Biochemist: The target is a bacterial serine/threonine dehydratase: MVTHSSGNHGQALAYAARAAGAPCTVVIPEGAPAIKIDQVRALGATVVIVPPAERLTEARRIAEAAGLTLIPPFDDRSIIAGQGTVGLEIVEQAPDVDVVLVPVGGGGLASGTAAAVKALAPHVAVIGVEPEYAADARDSLAAGEVVVWDLADTYRTSADGLRTNLSELTLAHLGRYLDGIVTVTEDEIRAANARLVRDARLVVEPSGAVTTAARMFRAGELPGGRTVAVVSGGNIDPALLATLATL

The starting nanobody, numbered sequentially along its chain, is: QVQLQESGGGLVQAGDSLRLSCTTSGSISSIKTMGWFRQAPGEEREFGASIYKDDSAYYADSVKGRFTISRDNAKNTVYLQMNSLKAEDTAVYYCAAANYYILFNEEFYDYWGQGTQVTVSS

Here is the predicted structure of the unmutated complex.
């Protein structure tokens, strides 16, 4: 099995492949946090480090050369449908919700969540959140086509799980189901991350804090009412966690 | 209080152009999104275009490439330039505003104009 992922998808695939006794290769972009790389290797997967622009191309090459199955994290209909379970759970557990905030990277989680929420509770606003230095989904929605940001800009965000551009499939889903999109700054992400660690006792990586940052600092840009902020990703660097805990 | 006033509607021939205007007044500093919606006879109201405070513009597929949303902040006015008009563009056009960054869902627009009729004959 081969995937291109900087984080949690690659670890999940490596774990499943080890349990099945199957070979697994994870193609990871340069600059991925060392903890994420180390965790994938510890699960017995082969890690291939590539320039960020070459992730998909190199993953396809490895899959073809070795006769392996490519498992993409976000641009497959079955992966998007699986992400929709978050939206189902939100509506079931918080039936009086007014607003759902969802992080946008490659768009799989946001697409699945928005589609599910709109199907079950169409009055609920679903708002995407991006880092200021990786706001390619906003630009893609405006253009009606996939926009890819310069890697020099996207590597300025600490939210490394949100650096990925949309696919044609995720753009189509977001263009149909997403009600709004906002951005947050790096300082806002850091403050929200610290709040989640210190006050909510949640071990959360920066990518998982963008929706909380939007709720804390962008309230004037969001519809009001009862809000669910999707918090995803717990693969935080221990040194960063210690820093956030003392803020 | 925000008030929206549309103008520029009328009767035109297929292939013609028309420009709609929407002038805003009142407590407009909180407005993040301006939009144009339309309702054809016997149909549900549908999204046409929206523009954010930072001039990012979004369009329905049915009007993309033919319609352009823009604004003049000095006049507190938003425009919808409609080119290559078709009979199916016949509708009442509504200006809308939101205190939030909203794409296309009319449920989240806070303020509405009274509408202006656009009729396109073949």
């Amino acid at each position: 099995m081969v995937t291109h992922s900087s984080g949690n998808h690659g670890q999940a695939l490596a774990y499943a492949a080890r349990a099945a006794g199957a070979p697994c290769t994870v193609v990871i972009p340069e600059g991925a946090p060392a903890i994420k790389i180390d965790q994938v290797r510890a699960l017995g997967a082969t890690v291939v480090i590539v320039p960020p622009a070459e992730r998909l191309t190199e993953a396809r090459r490895i899959a073809e050369a070795a006769g392996l199955t490519l498992i993409p994290p976000f641009d497959d209909r079955s992966i998007i449908a699986g992400q929709g379970t978050v939206g189902l759970e939100i509506v079931e557990q918080a039936p009086d919700v007014d607003v759902v905030l969802v992080p946008v990277g490659g768009g799989g989680l946001a697409s699945g969540t928005a589609a599910a929420v709109k199907a079950l509770a169409p009055h609920v606003a679903v708002i995407g959140v991006e880092p200021e230095y990786a706001a390619d989904a906003r630009d893609s929605l405006a253009a009606g086509e996939v926009v890819v940001w310069d890697l020099a800009d996207t590597y300025r965000t600490s939210a490394d799980g949100l650096r990925t551009n949309l696919s044609e499939l995720t753009l189509a889903h977001l263009g149909r189901y997403l009600d709004g999109i906002v951005t947050v700054t790096e300082d806002e992400i850091r403050a929200a991350n610290a709040r989640l660690v210190r006050d909510a006792r949640l071990v959360v990586e920066p990518s998982g804090a963008v929706t909380t940052a939007a709720r804390m600092f962008r309230a004037g840009e969001l519809p009001g009412g009862r809000t669910v902020a999707v918090v995803s990703g717990g693969n935080i660097d221990p040194a960063l966690l210690a820093t956030l805990a003392t803020l | 209080q925000v008030q929206l006033q549309e103008s520029g509607g009328g009767l035109v021939q297929a292939g013609d152009s028309l420009r709609l205007s929407c002038t805003t007044s009142g407590s407009i500093s909180s407005i993040k999104t301006m939009g144009w919606f339309r309702q054809a006879p016997g149909e549900e109201r549908e999204f046409g275009a929206s523009i954010y405070k930072d001039d990012s513009a979004y369009y329905a597929d049915s009007v993309k490439g033919r319609f352009t949303i823009s604004r003049d902040n000095a006049k507190n006015t938003v425009y919808l330039q409609m080119n290559s008009l078709k009979a199916e563009d016949t509708a009442v056009y509504y200006c809308a505003a939101a205190n939030y960054y909203i794409l296309f869902n009319e449920e989240f627009y806070d303020y509405w104009g009274q509408g202006t009729q656009v009729t396109v004959s073949s």

Structural biologist: All structures and outcomes here are computed predictions, not measurements.

Biochemist: With that nanobody as the reference, does Y58I in CDR2 tighten or loosen the modelled complex?

Structural biologist: It loosens it greatly. Tyr58 rests against target Leu141 and Ala142, whereas the variant has no reliable placement. Isoleucine may lack the reach to cover that hydrophobic patch.

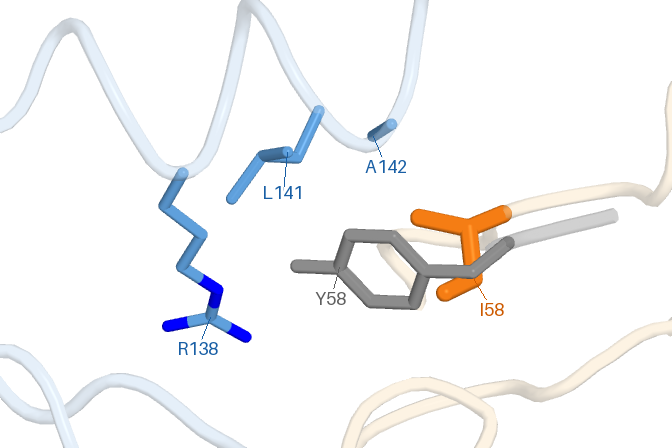
Y58I near target Arg138, Leu141 and Ala142, with the old side chain gray, the new orange and target residues blue. Each close-up shows one of several predicted models, with close polar atoms joined by dashes; some don't hold up in repeat predictions, and the text doesn't count them.

Biochemist: Does F104L in CDR3 do anything to predicted binding?

Structural biologist: Yes, it weakens it sharply. Phe104 lies across target Gly175 through Leu178, and with leucine the docking becomes uncertain. That stretch probably suits a flat ring.

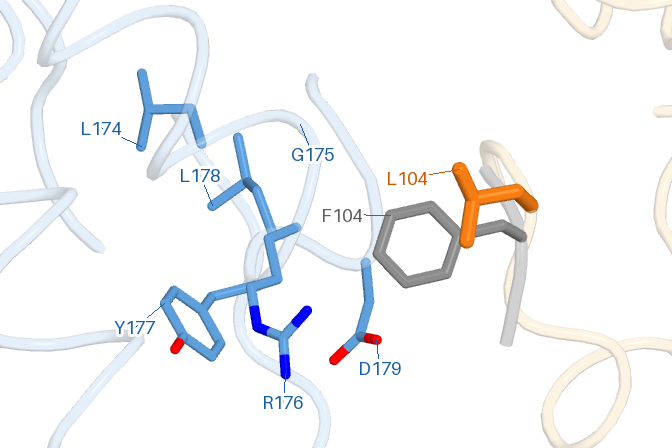
F104L beside target Leu174 through Asp179.

Biochemist: Does Y101F in CDR3 leave the target more firmly bound in the model?

Structural biologist: No, far less firmly. Tyr101 touches target Val182 and Glu221, with a main-chain hydrogen bond to the latter. Removing just the hydroxyl leaves no trustworthy structure, which those contacts don't explain.

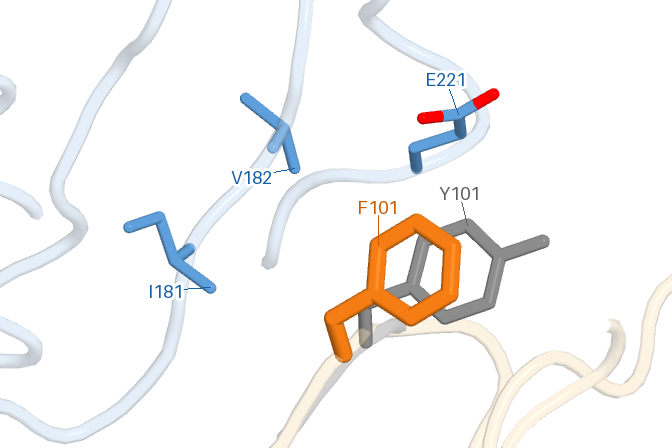
Y101F with target Ile181, Val182 and Glu221.

Biochemist: Are Y52F in CDR2 and F108Y in CDR3 together predicted to harm or help?

Structural biologist: They harm, badly. Tyr52 grazes target Gly180 and Ile181, while Phe108 sits against target His123, Ala125 and Asp179. The variant finds no convincing fit, and either edit could be responsible.

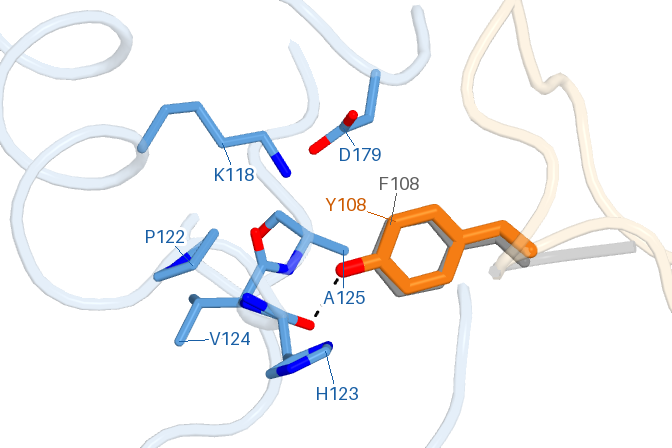
F108Y near target His123, Ala125 and Asp179.

Biochemist: Does Y100E in CDR3 tighten or loosen the computed complex?

Structural biologist: It loosens it severely. Tyr100 covers target Glu221, Leu222 and Pro223; with glutamate, the binding position is unresolved. Losing hydrophobic surface and adding negative charge near Glu221 could both hurt.

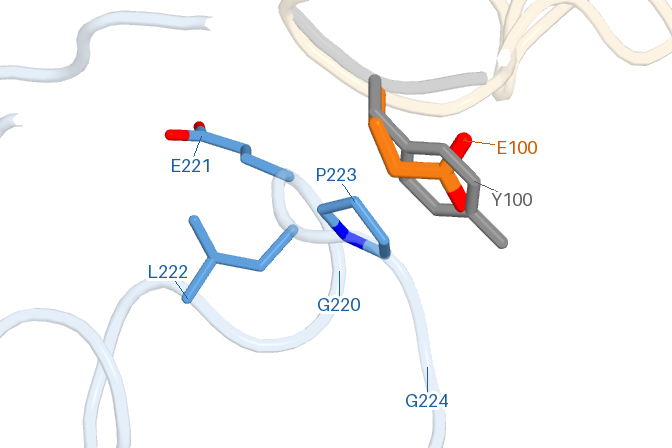
Y100E beside target Glu221, Leu222 and Pro223.

Biochemist: Does F104Y change predicted binding at all?

Structural biologist: Not really, so the starting design remains the reference. Tyrosine still leans on target Gly175 and Arg176, and hydrogen-bonds to the backbone of Arg176 and Tyr177, but gives up packing against Tyr177 and Leu178. The exchange seems even.

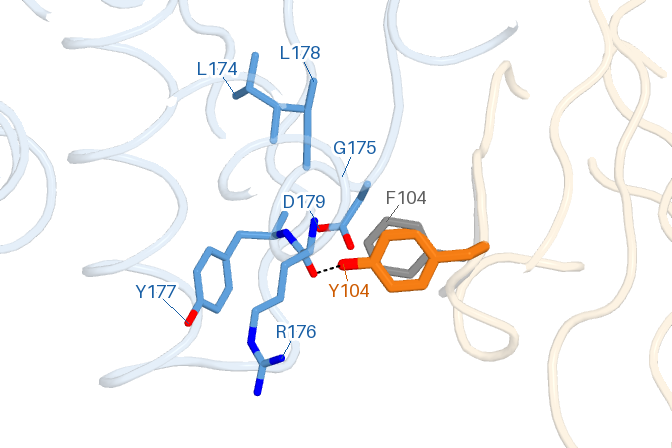
F104Y with target Gly175 through Leu178.

Biochemist: I'm curious whether S56F in CDR2 gives a firmer modelled hold.

Structural biologist: Yes, much firmer, and this becomes the reference. Ser56 has no lasting contact, but phenylalanine reaches target Arg138 and Ala142, plausibly burying more surface. Binder Tyr58 trades its Ala142 contact for a hydrogen bond to the target's Gly175 backbone, and framework Lys64 meets target Ala143 and Gly144.

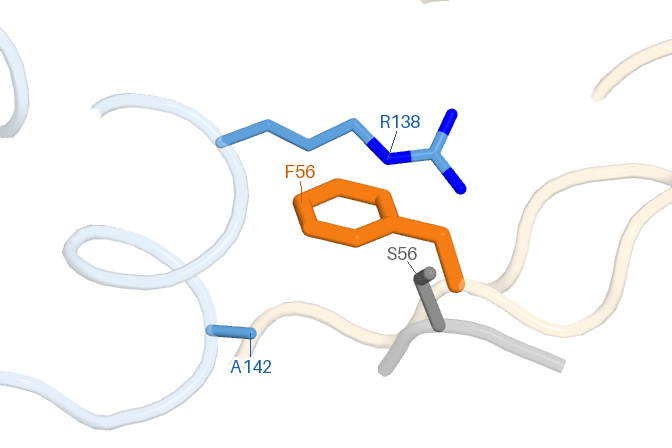
S56F with target Arg138 and Ala142.

Biochemist: Is K53S in CDR2 harmful or helpful in the prediction?

Structural biologist: Helpful, and it joins the reference. Neither lysine nor serine touches the target consistently. Binder Leu103 gains contact with target Ile181 while binder Tyr58 loses its new hydrogen bond, so the contacts offer no clear explanation.

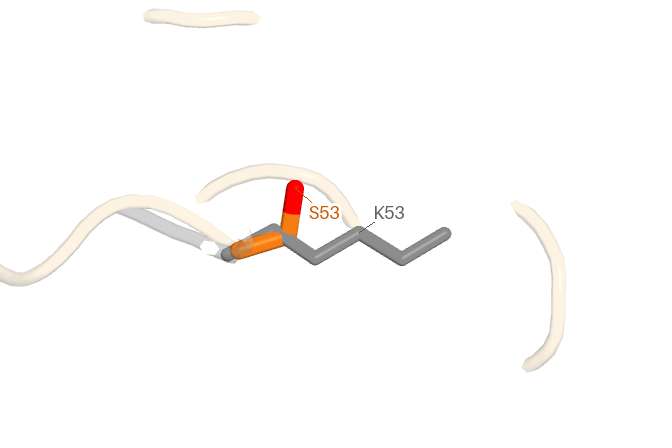
K53S, with no target residue close enough to draw.

Biochemist: Do Y52R and the CDR3 edit E107R together tighten or loosen the modelled complex?

Structural biologist: They tighten it, and both carry forward. Arg52 keeps the hydrogen bond Tyr52 now makes to the target's Ile181 backbone, though it approaches the like-charged target Arg138. Glu107 only brushes target Pro122; Arg107 bonds to its backbone and lies against it and His123.

Binder Ile102 and Phe108 also gain contacts, while binder Tyr100 loses target Glu221 and binder Leu103 loses Ile181. Arginine suits backbone carbonyls, but neither edit can be credited alone.

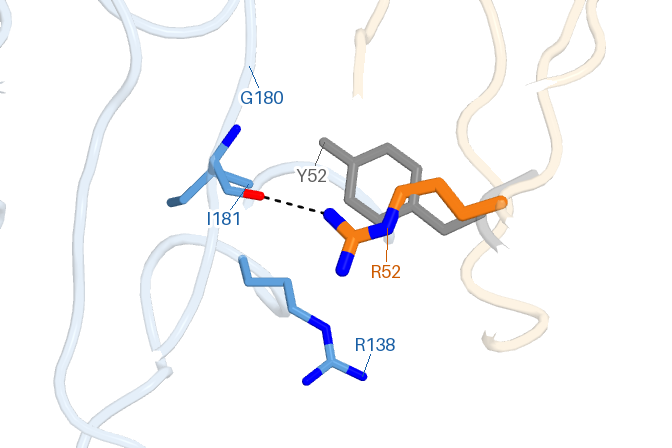
Y52R near target Arg138, Gly180 and Ile181.

Biochemist: Does K32R in CDR1 do anything to expected binding?

Structural biologist: It's about neutral, and the reference keeps lysine. Lys32 skims target Gly220, whereas arginine hydrogen-bonds to its backbone. Perhaps a peripheral bond gains little over one to water.

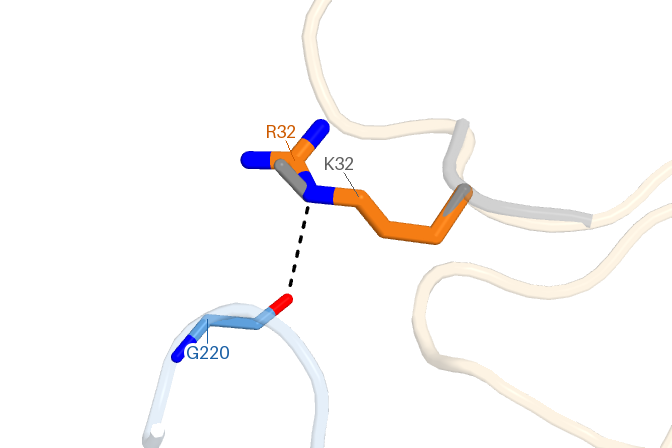
K32R beside target Gly220.

Biochemist: Would Y100I hold the target more firmly in the model?

Structural biologist: No, less firmly. Isoleucine retains target Leu222 and Pro223 and adds Glu221. However, binder Arg107 loses target Pro122, and binder Phe104 loses target Gly175. Tyrosine may help seat the whole loop.

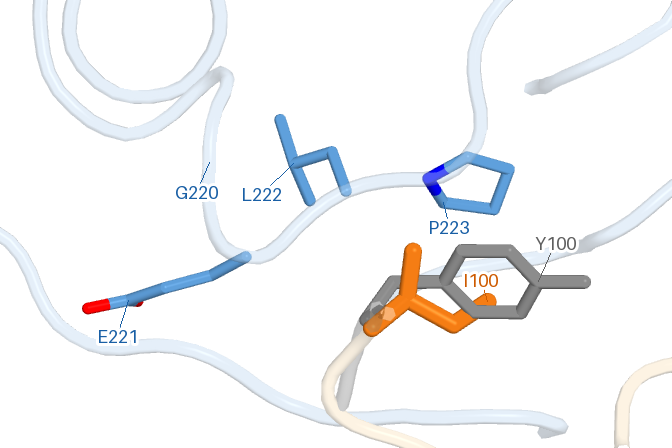
Y100I with target Glu221, Leu222 and Pro223.

Biochemist: Is Y101L with F104G predicted to be harmful or helpful?

Structural biologist: Harmful. Leu101 preserves tyrosine's contacts with target Val182 and Glu221, but Gly104 abandons target Gly175 through Leu178, and binder Ile102 slips off target Asp179. The missing Phe104 ring is a plausible cause, though the edits aren't separated.

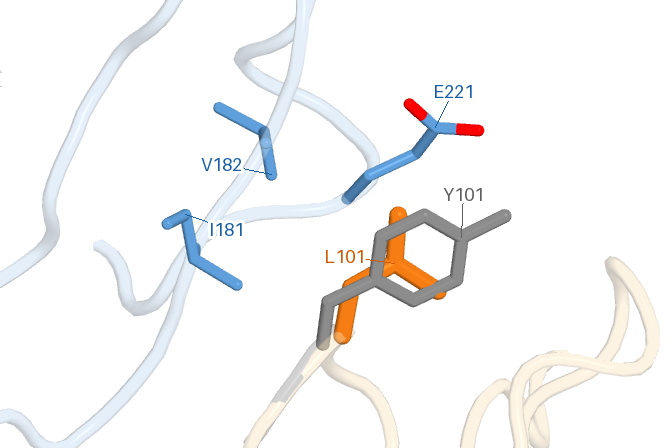
Y101L near target Ile181, Val182 and Glu221.

Biochemist: Does Y101A tighten or loosen the computed complex?

Structural biologist: It loosens it greatly. The main-chain bond to target Glu221 survives, but packing against Val182 and Glu221 disappears. Binder Tyr100 picks up Glu221, apparently without making up for the lost bulk.

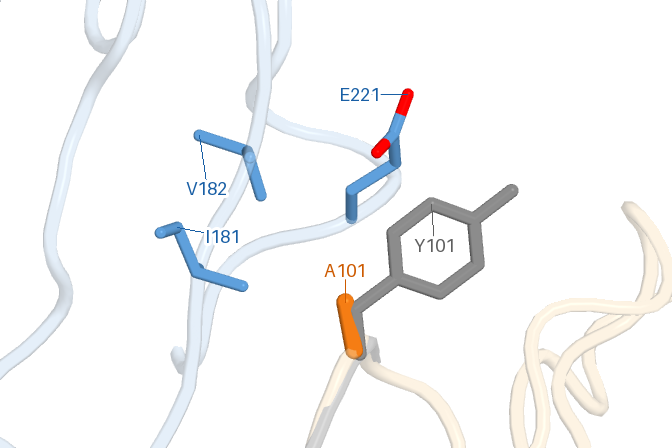
Y101A beside target Ile181, Val182 and Glu221.

Biochemist: Does R52D affect predicted binding?

Structural biologist: Yes, it weakens it. Aspartate removes the like-charge pairing with target Arg138, but makes no stable contact and forfeits the Ile181 backbone bond. Binder Lys64 also loses a hydrogen bond to target Ala142, although binder Tyr58 and Tyr100 regain contacts. Reach and hydrogen-bond donation seem to outweigh charge here.

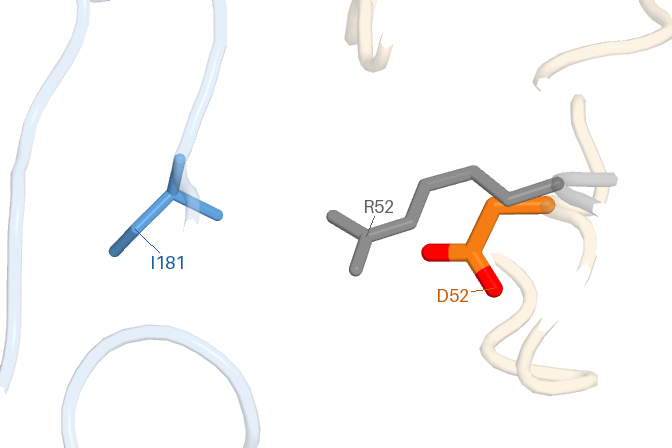
R52D near target Ile181.

Biochemist: What about A57T in CDR2 with Y101L: is the modelled grip firmer?

Structural biologist: No, less firm. Thr57, like alanine, hardly reaches target Ala142, and Leu101 keeps target Val182 and Glu221. Binder Tyr100 gains Glu221, while binder Ile102 again loses target Asp179. Both variants with Leu101 share that loss, which suggests a role for it without isolating one.

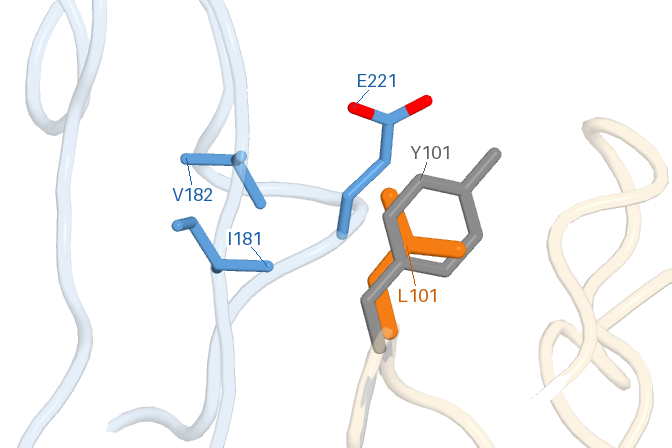
Y101L with target Ile181, Val182 and Glu221.

Biochemist: Is Y101I harmful or helpful, as computed?

Structural biologist: Harmful. Isoleucine keeps the packing against target Val182 and Glu221 and the main-chain bond, so the contacts don't explain the drop. Tyrosine's particular shape and polarity may matter together.

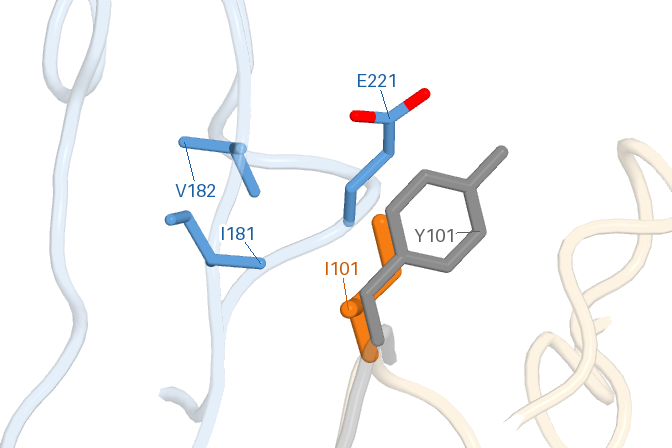
Y101I near target Ile181, Val182 and Glu221.

Biochemist: Does F108P tighten or loosen the modelled complex?

Structural biologist: It loosens it drastically. Phe108 spans target His123, Val124, Ala125 and Asp179; proline keeps only Asp179. The nanobody shifts, with its Phe56 and Lys64 losing target Ala142 and its Ile102 losing Asp179. The lost ring and proline's backbone constraint could both contribute.

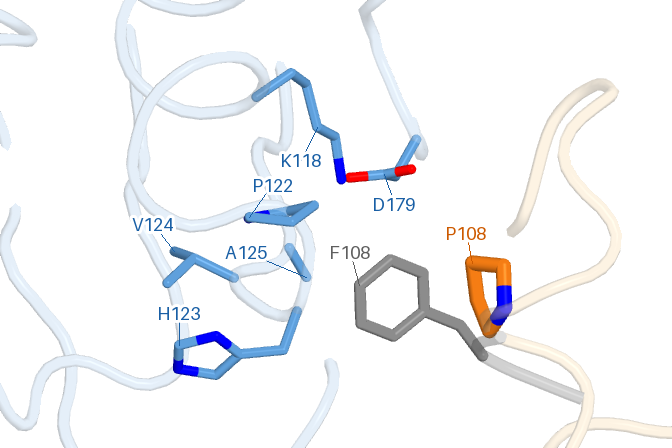
F108P beside target His123, Val124, Ala125 and Asp179.

Biochemist: Which design comes out best overall?

Structural biologist: The reference carrying Y52R, K53S, S56F and E107R, predicted to bind far better than the start, with a confidently modelled interface: QVQLQESGGGLVQAGDSLRLSCTTSGSISSIKTMGWFRQAPGEEREFGASIRSDDFAYYADSVKGRFTISRDNAKNTVYLQMNSLKAEDTAVYYCAAANYYILFNERFYDYWGQGTQVTVSS

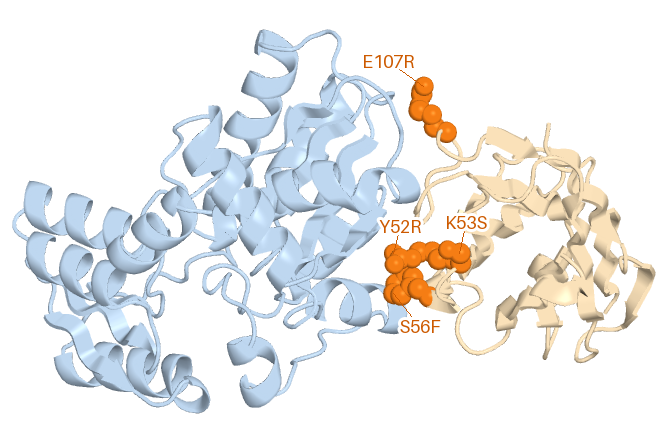
The final complex, with the target pale blue, the binder pale orange and side chains that differ from the start as orange spheres.

Biochemist: So what does this target want from a binder?

Structural biologist: The predictions favor aromatic rings around a backbone-paired CDR3. That loop carries much of the interface: Tyr100 on target Leu222 and Pro223, Tyr101 on Val182 and Glu221, phenylalanine or tyrosine at 104 on the stretch from Gly175, and Phe108 on His123 through Ala125. The binder's Tyr101 and Leu103 make main-chain bonds to target Glu221 and Asp179, and its Asn105 also bonds to Asp179.

In CDR2, they favor Phe56 on target Arg138 and Ala142, Tyr58 on Leu141, and serine over lysine at 53. Long hydrogen-bond donors at binder positions 52, 64 and 107 reach the target's backbone, though the two arginines show their benefit only as a pair.

The predictions argue against smaller or aliphatic replacements for Tyr58, Tyr100, Phe104 and Phe108, against acidic residues at binder positions 52 and 100, and against every replacement tried for Tyr101, even phenylalanine.